# Antibody Fv design against a Thermococcus DUF3783 domain-containing protein

Target sequence: MPKVLAIGFSREELDLLRKTLEVPVECVSRDCLQMPVSEVFESAKGDECPWHERKFVLMADVDGRAIREIIGKVKKLGLGRVIFAAPTEVSMKWTLDELLKELVEEDDYFRALSWAKKNVKKGPFLDFKP

Starting Fv, with each chain numbered sequentially: VH: EVQLQQSGPVLVKPGASVKISCKASGYNFTDYFMHWVRQSNGKSLEWIGRISMDVGSASYKHNFKDKASLTVDKSSSTAYMELHSLTSEDSAVYYCARRSAIYWGQGTTLTVSS VL: QAVVTQESALTTSPGETVTLTCRSSTGAVADGRGVNWVQEKPDHLFTGLIAGSIRRGPGVPARFSGSLIGDKAALTITGAQTEDEAIYFCALKQGPYLVFGGGTKLTVL

Predicted starting complex, target first:
């Protein structure tokens, strides 16, 4: 079941994501930080999630073509820098807190590269070719 | 710039407890874990545990679960490690580290007098 | 649970390429969680070199590179310098835990 989790978005931004994406989109509450990522995907609901200073779009049950389409559509909305990830079978078992912190560390690295190269590299949590 | 500033050296008696601090600056501390590591007399590094600077949830290596207690004060961007029931075998330099051990504090020397 | 194994010592010369390896007894490296590399200079000065197996830290010289080779992690120093004489630790991320190797003493003669 394809699904997107959004973190770092206001209600207005979430509405824009929902209009643009053809898969279900839910904002995730801060209260989910200690939950396994897989359980967050199964149960998350919300109208806004502005509690993180960085923006995340987490994707489940989507193939590489869908991942690229979602990334392209979200980038066109002009919402600033967004961290994209499709958690692996292993990272689905981590707490959401652990996943987000690993993604931030990876994003810091790619920020340093992206001034020269337009985000051509991807991290170990994004499961497709750039 | 990213800085991890640790509390100064400590000399204590066996059986005592000590609390070591690590103050983070130059970044949003809630985005990262803080790890704690020690090195005893030129031995290899031992990972003690980590704490989420946002949630305050800690994870420990099994042999440190009764030795160490990790806490965080979000308002001061400071992580703490309390060490309990100290023996001379706990004499070491203790480090805090961030970003999967890329950034290290300067170390805190702990001496437990025999 | 995991045992992390490194060469105990390696010797190289200035200008040479040297590769240090890091092996885990578990499949954690193969899961793509990565390996961190840390340098200890003789004055107990710790500097993180590599995170996530390949990501060089800020200000780390370009001669240091991290890679994965099969189920091992590797730190390669291309054009070793005398200042690279140090102890190099790898740390394997396993869930919330870090498991350190015993360290490799690199001598540059």
């Amino acid at each position: 079941m394809p699904k997107v989790l959004a973190i770092g978005f206001s209600r207005e931004e979430l509405d824009l994501l929902r209009k643009t994406l053809e898969v279900p989109v839910e904002c995730v509450s801060r209260d989910c930080l200690q939950m396994p990522v897989s359980e967050v995907f199964e149960s998350a609901k919300g109208d806004e999630c502005p509690w993180h200073e960085r923006k995340f779009v987490l994707m489940a049950d989507v193939d590489g073509r869908a991942i690229r389409e979602i990334i392209g559509k979200v980038k066109k909305l002009g919402l600033g820098r967004v961290i994209f990830a499709a958690p692996t079978e292993v990272s689905m078992k981590w707490t959401l807190d652990e996943l987000l912190k690993e993604l931030v560390e990876e994003d810091d690295y790619f920020r340093a590269l992206s001034w020269a190269k337009k985000n051509v590299k991807k991290g170990p949590f994004l499961d497709f070719k750039p | 710039e990213v800085q991890l500033q640790q509390s100064g050296p400590v000399l204590v008696k066996p059986g005592a407890s000590v609390k070591i601090s690590c103050k983070a600056s130059g970044y949003n501390f809630t985005d990262y874990f803080m790890h704690w590591v020690r090195q005893s007399n030129g031995k290899s590094l031992e990972w003690i545990g980590r704490i989420s600077m946002d949630v305050g949830s800690a994870s420990y290596k099994h042999n440190f679960k009764d030795k160490a207690s990790l806490t965080v004060d979000k308002s001061s961007s400071t992580a703490y490690m309390e060490l309990h029931s100290l023996t001379s075998e706990d004499s070491a330099v203790y480090y805090c580290a961030r970003r999967s051990a890329i950034y290290w504090g300067q170390g805190t020397t702990l001496t437990v007098s025999s | 649970q995991a045992v992390v194994t490194q060469e105990s010592a390696l010797t190289t010369s200035p200008g040479e390429t040297v590769t240090l390896t890091c092996r885990s007894s578990t499949g954690a490296v193969a899961d793509g969680r990565g390996v961190n590399w840390v340098q200890e200079k003789p004055d107990h000065l710790f500097t993180g070199l590599i995170a996530g197996s390949i990501r060089r830290g800020p200000g780390v010289p370009a001669r240091f590179s991290g890679s994965l080779i099969g189920d091992k992690a590797a730190l390669t120093i291309t054009g070793a310098q005398t200042e690279d004489e140090a102890i190099y630790f790898c740390a394997l991320k396993q869930g919330p835990y870090l498991v350190f190797g015993g360290g490799t003493k690199l001598t540059v003669l």

All structures and effects reported here were predicted by computation, and none was measured.

Step 1. Heavy-chain S52P in CDR-H2 was combined with light-chain R56F in CDR-L2. S52 had hydrogen-bonded to target D97 and K101, while R56 had only grazed target Y109. For this variant, binding was predicted to be far worse than for the starting design, which was retained. The complex could not be modelled reliably. Proline lacks serine's hydroxyl and constrains the backbone, so it may have cost both hydrogen bonds, although neither replacement was tested alone.

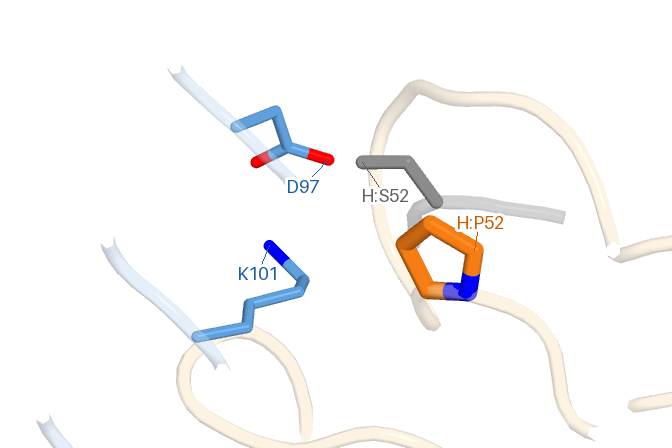
Heavy-chain S52P beside target D97 and K101, with the old side chain in gray, the new one in orange and target residues in blue. The close-ups each come from a single predicted structure, whose polar contacts are dashed; the discussion ignores those that don't recur across predictions.

Step 2. Heavy-chain V55L in CDR-H2 was paired with heavy-chain S100F in CDR-H3. V55 had rested against target L33 and Q34, and S100 had hydrogen-bonded to target E105. Relative to the starting design, the pair left the predicted association about the same and was not kept. L55 lay against target L33 and D97, F100 only brushed target E102, and light-chain K93 gained contact with target W94. Leucine preserved the hydrophobic contact with L33. The hydrogen bond from S100 was either dispensable or offset by the other changes.

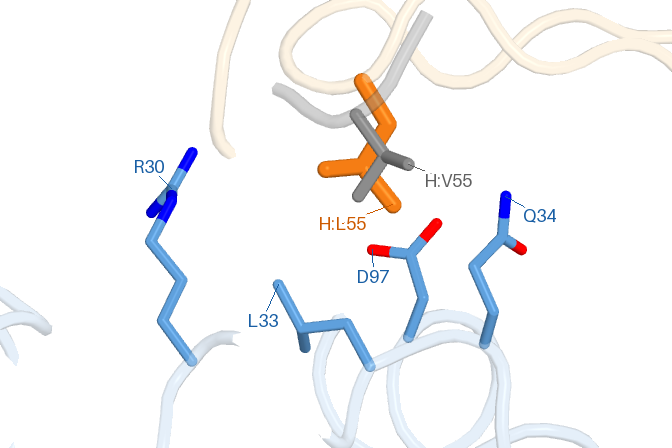
Heavy-chain V55L with target R30, L33, Q34 and D97.

Step 3. Heavy-chain D54W replaced a CDR-H2 aspartate that had formed a salt bridge with target R30 while sitting near the like charge of target D97. Owing to this replacement, the complex was predicted to weaken, and the starting design stayed in place. No dependable binding arrangement emerged. Tryptophan removed the charge conflict with D97, but it could not form the salt bridge and may have been too bulky for this polar spot.

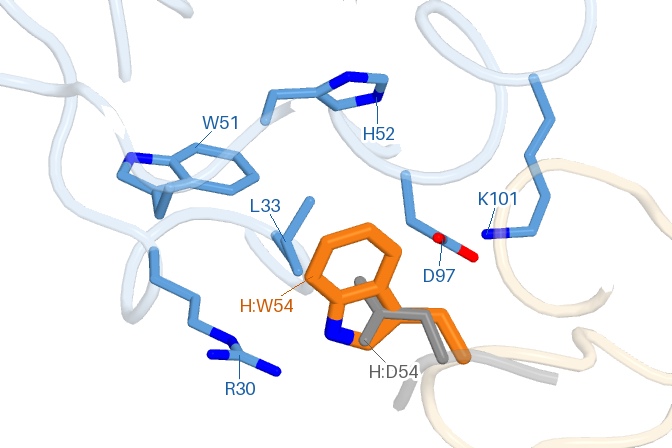
Heavy-chain D54W with target residues including R30, D97 and K101.

Step 4. Heavy-chain Y32W in CDR-H1 was made together with heavy-chain S100G. Y32 had lain against target V104 and E105 and hydrogen-bonded to target D108, while S100 had bonded to E105. For the double variant, the computed interface was far worse, and both replacements were dropped. Its position on the target was uncertain. Each replacement removed a hydroxyl that had engaged an acidic side chain on the target helix, but this step could not apportion the loss between them.

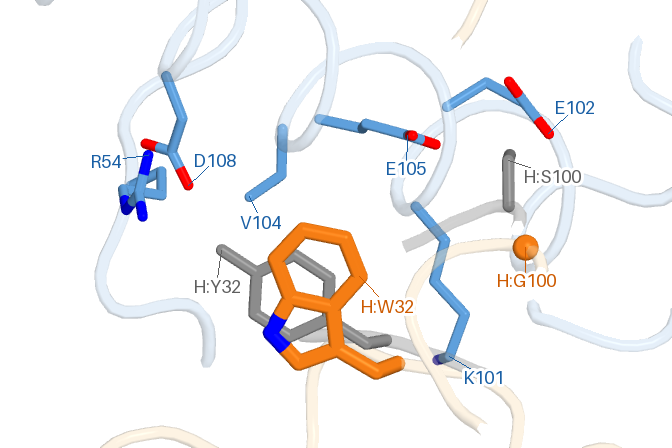
Heavy-chain Y32W and S100G with target residues including V104, E105 and D108.

Step 5. Light-chain R55Y changed a CDR-L2 arginine that had leaned against target Y109. Relative to the starting design, it strengthened the predicted association, and the variant became the best design so far. Y55 contacted both Y109 and L113 of the target, and light-chain framework residue A51 also came against Y109. An aromatic ring probably suited this largely hydrophobic helical patch better than a flexible, charged side chain did.

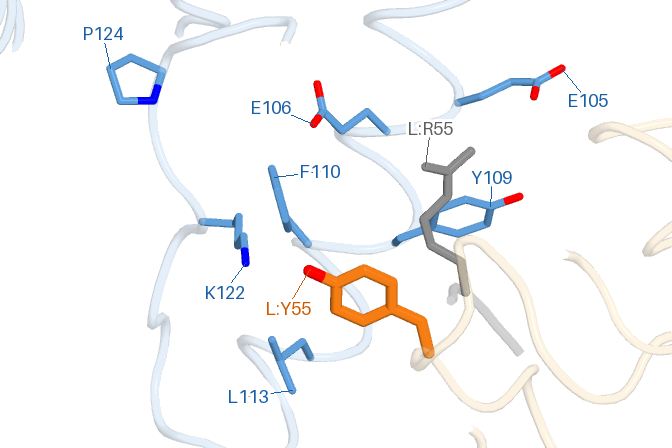
Light-chain R55Y with target residues including Y109, F110 and L113.

Step 6. Light-chain R33N was made in CDR-L1. R33 had touched target W94 in the starting design but had no consistent partner in the best design so far. With this replacement, the complex was expected to hold about as before, and the change was not adopted. N33 made only glancing contact with target P124 and F125. There was apparently little to lose at this position, and asparagine added little.

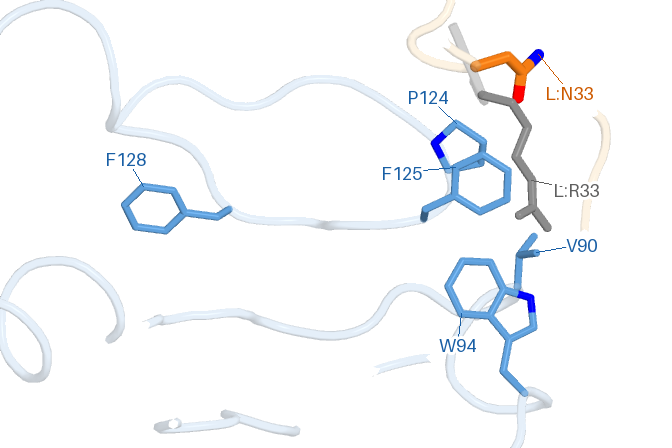
Light-chain R33N with target residues including W94, P124 and F125.

Step 7. Heavy-chain V55N replaced the valine that sat against target L33. For this variant, predicted binding was far worse than for the best design so far, so valine was retained. The model gave no trustworthy placement of the antibody. Leucine had been tolerated here as part of step 2, which suggested that polarity mattered more than size: asparagine's amide is a poor partner for a leucine side chain.

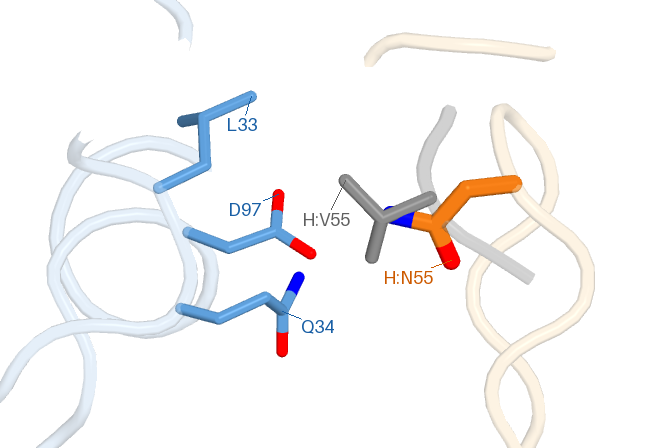
Heavy-chain V55N with target L33, Q34 and D97.

Step 8. Heavy-chain D31G in CDR-H1 was combined with heavy-chain S57A in CDR-H2. D31 had formed a salt bridge with target R54, and S57 had lightly touched target Q34 and D97. Relative to the best design so far, the pair weakened the modelled association and was discarded. The antibody shifted, leaving G31 in marginal contact with target K101 and V104, and A57 with Q34. Heavy-chain D54 traded its salt bridge to target R30 for one to K101. Heavy-chain T30 lost its backbone hydrogen bond to K101, and heavy-chain Y32 no longer lay against target D108. Removing the side chain at position 31 may have loosened CDR-H1, though S57A could also have contributed.

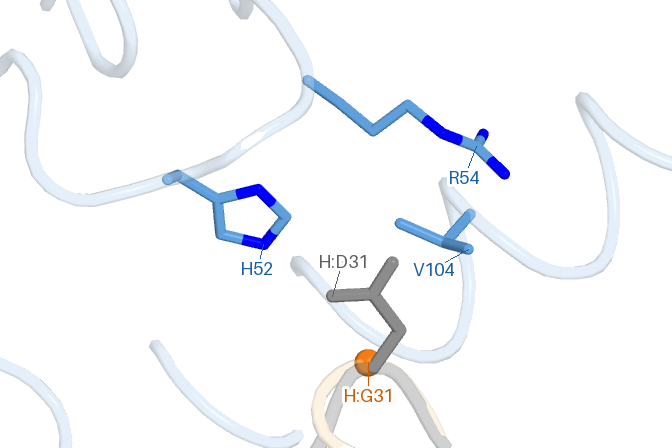
Heavy-chain D31G with target H52, R54 and V104.

Step 9. Heavy-chain R50Y replaced a CDR-H2 arginine that had formed salt bridges with target E98 and E102. As a result, the complex was predicted to weaken, and arginine was kept. Y50 made a hydrogen bond to E98 but did not engage E102. A neutral hydroxyl was probably a poor substitute for a positive charge shared between glutamates on successive turns of the helix.

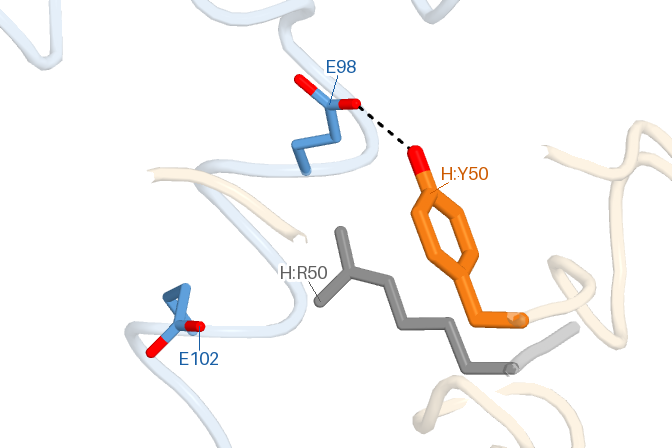
Heavy-chain R50Y with target E98 and E102.

Step 10. Light-chain G32A added a methyl group at a CDR-L1 position with no lasting target contact. For this variant, predicted binding was essentially unchanged, and the best design so far stood. A32 also stayed clear of the target. Neighboring light-chain R33 came against target E102 and formed a salt bridge with it, but this extra pairing brought no evident benefit.

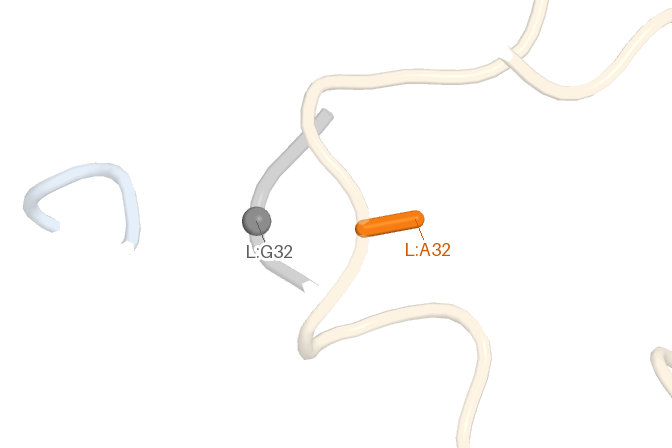
Light-chain G32A, with the old binder laid onto the new pose and no target residue close enough to be drawn.

Step 11. Heavy-chain Y32K was paired with light-chain V29M in CDR-L1. Y32 had hydrogen-bonded to target R54 and D108 and lain along target V104, E105 and D108, whereas V29 had no regular contact. Relative to the best design so far, the pair greatly weakened the predicted association and was rejected. The antibody's placement became unreliable. Loss of the tyrosine was the likelier cause, since lysine could complement the nearby acids but not reproduce the ring's flat surface. An effect of V29M was not excluded.

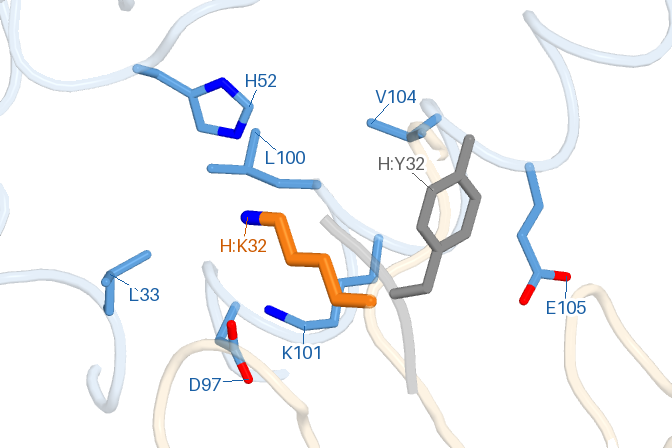
Heavy-chain Y32K, with the variant laid onto the earlier design's pose, among target residues including K101, V104 and E105.

Step 12. Heavy-chain Y32W was tested alone, replacing the same tyrosine and its contacts with target R54, V104, E105 and D108. Owing to this single replacement, the modelled complex weakened sharply, and tyrosine stayed. W32 managed only a faint contact with target K101. An aromatic ring was evidently not enough, and the site appeared to need tyrosine's size, its hydroxyl or both. Y32W could therefore have accounted for the result of step 4, leaving the effect of S100G unknown.

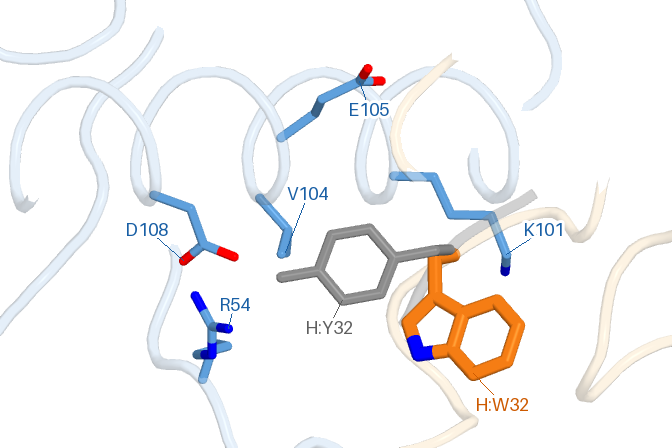
Heavy-chain Y32W with target R54, K101, V104, E105 and D108.

Step 13. Light-chain V29S changed the CDR-L1 valine that had no steady partner on the target. For this variant, binding was computed to be about the same, and the replacement was not carried forward. S29 likewise made no persistent contact, while light-chain R33 again formed a salt bridge with target E102. The position seemed to lie outside the working interface, which supported assigning the loss in step 11 to heavy-chain Y32K.

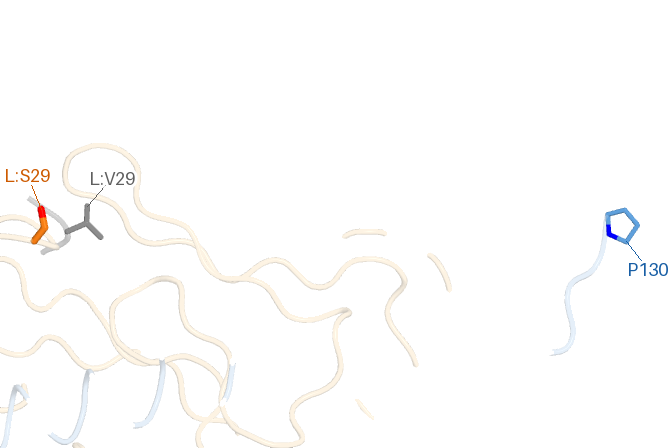
Light-chain V29S with target P130.

Step 14. Light-chain D31M in CDR-L1 was combined with light-chain G95H in CDR-L3. Neither original residue had contacted the target consistently. Relative to the best design so far, the pair greatly strengthened the predicted association, and both replacements were carried forward. The antibody shifted on the target. H95 lay against target W94 and hydrogen-bonded to it, while M31 remained out of steady contact. Histidine offered a ring and a polar group where glycine had no side chain, making it the likelier contributor. However, D31M also removed a negative charge from an antibody facing an acidic surface, and the two effects were not separated.

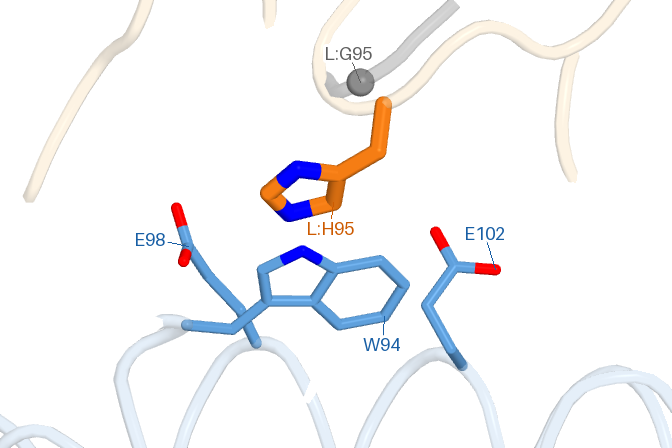
Light-chain G95H with target W94, E98 and E102.

Step 15. Heavy-chain D31L replaced the aspartate that had formed a salt bridge with target R54 while lying near the like charge of target E53. Owing to this replacement, the complex was predicted to strengthen, and it was kept. The antibody shifted again, and L31 settled against target E53 and V104. Heavy-chain N28 no longer rested against E53, although it still hydrogen-bonded to it, and heavy-chain Y32 lost its hydrogen bond to R54. Relief of charge repulsion and the new nonpolar contact probably outweighed these losses and that of the salt bridge. Unlike glycine in step 8, leucine removed the charge while still filling the space.

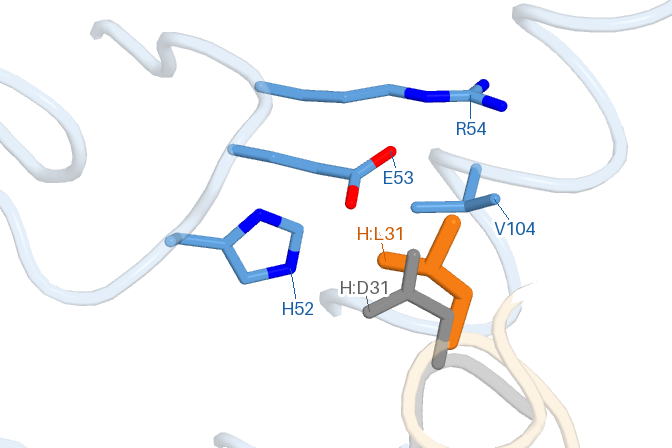
Heavy-chain D31L with target H52, E53, R54 and V104.

The best design overall carried heavy-chain D31L and light-chain D31M, R55Y and G95H. It was predicted to bind far better than the starting design, and its interface was modelled with confidence.

Final Fv: VH: EVQLQQSGPVLVKPGASVKISCKASGYNFTLYFMHWVRQSNGKSLEWIGRISMDVGSASYKHNFKDKASLTVDKSSSTAYMELHSLTSEDSAVYYCARRSAIYWGQGTTLTVSS VL: QAVVTQESALTTSPGETVTLTCRSSTGAVAMGRGVNWVQEKPDHLFTGLIAGSIYRGPGVPARFSGSLIGDKAALTITGAQTEDEAIYFCALKQHPYLVFGGGTKLTVL

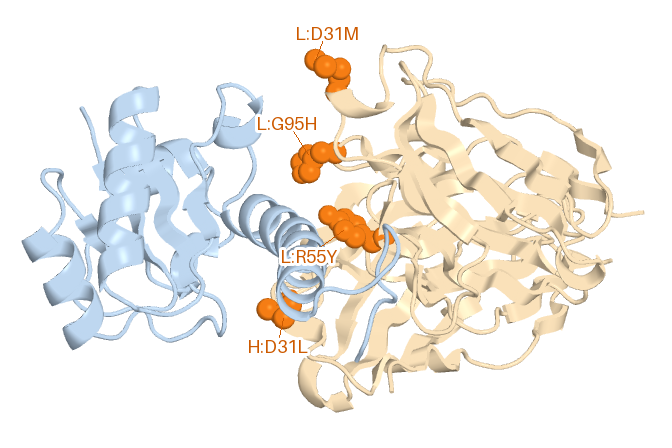
The final complex, with the target in pale blue, the binder in pale orange and the side chains that differ from the start as orange spheres.

The predictions favored a binder that met the target's acidic helical face, from D97 to D108, with positive charges and hydroxyl groups. In the final model, heavy-chain R50 paired with target E98 and E102, light-chain K93 with E102 and E105, and heavy-chain R99 with D108. Heavy-chain S52 hydrogen-bonded to target D97 and K101, and heavy-chain F33 lay against E98 and K101. Heavy-chain Y32 covered target V104 and E105 and bonded to D108, and no variant that replaced it held up. Of the salt bridges, only those of R50 were tested directly.

Around that core, the predictions favored uncharged side chains with surface to bury: valine or leucine at heavy-chain 55 against target L33, leucine at heavy-chain 31 against target E53 and V104, and tyrosine at light-chain 55 against target Y109. Histidine at light-chain 95 against target W94 was also favored, though only tested alongside light-chain D31M. Single replacements at light-chain 29, 32 and 33 made little difference.

On the heavy chain, the predictions argued against tryptophan at 32 or 54, a polar amide at 55, and tyrosine in place of R50. Lysine at 32, proline at 52 and glycine at 31 were also suspect, although each was tried only with a second replacement.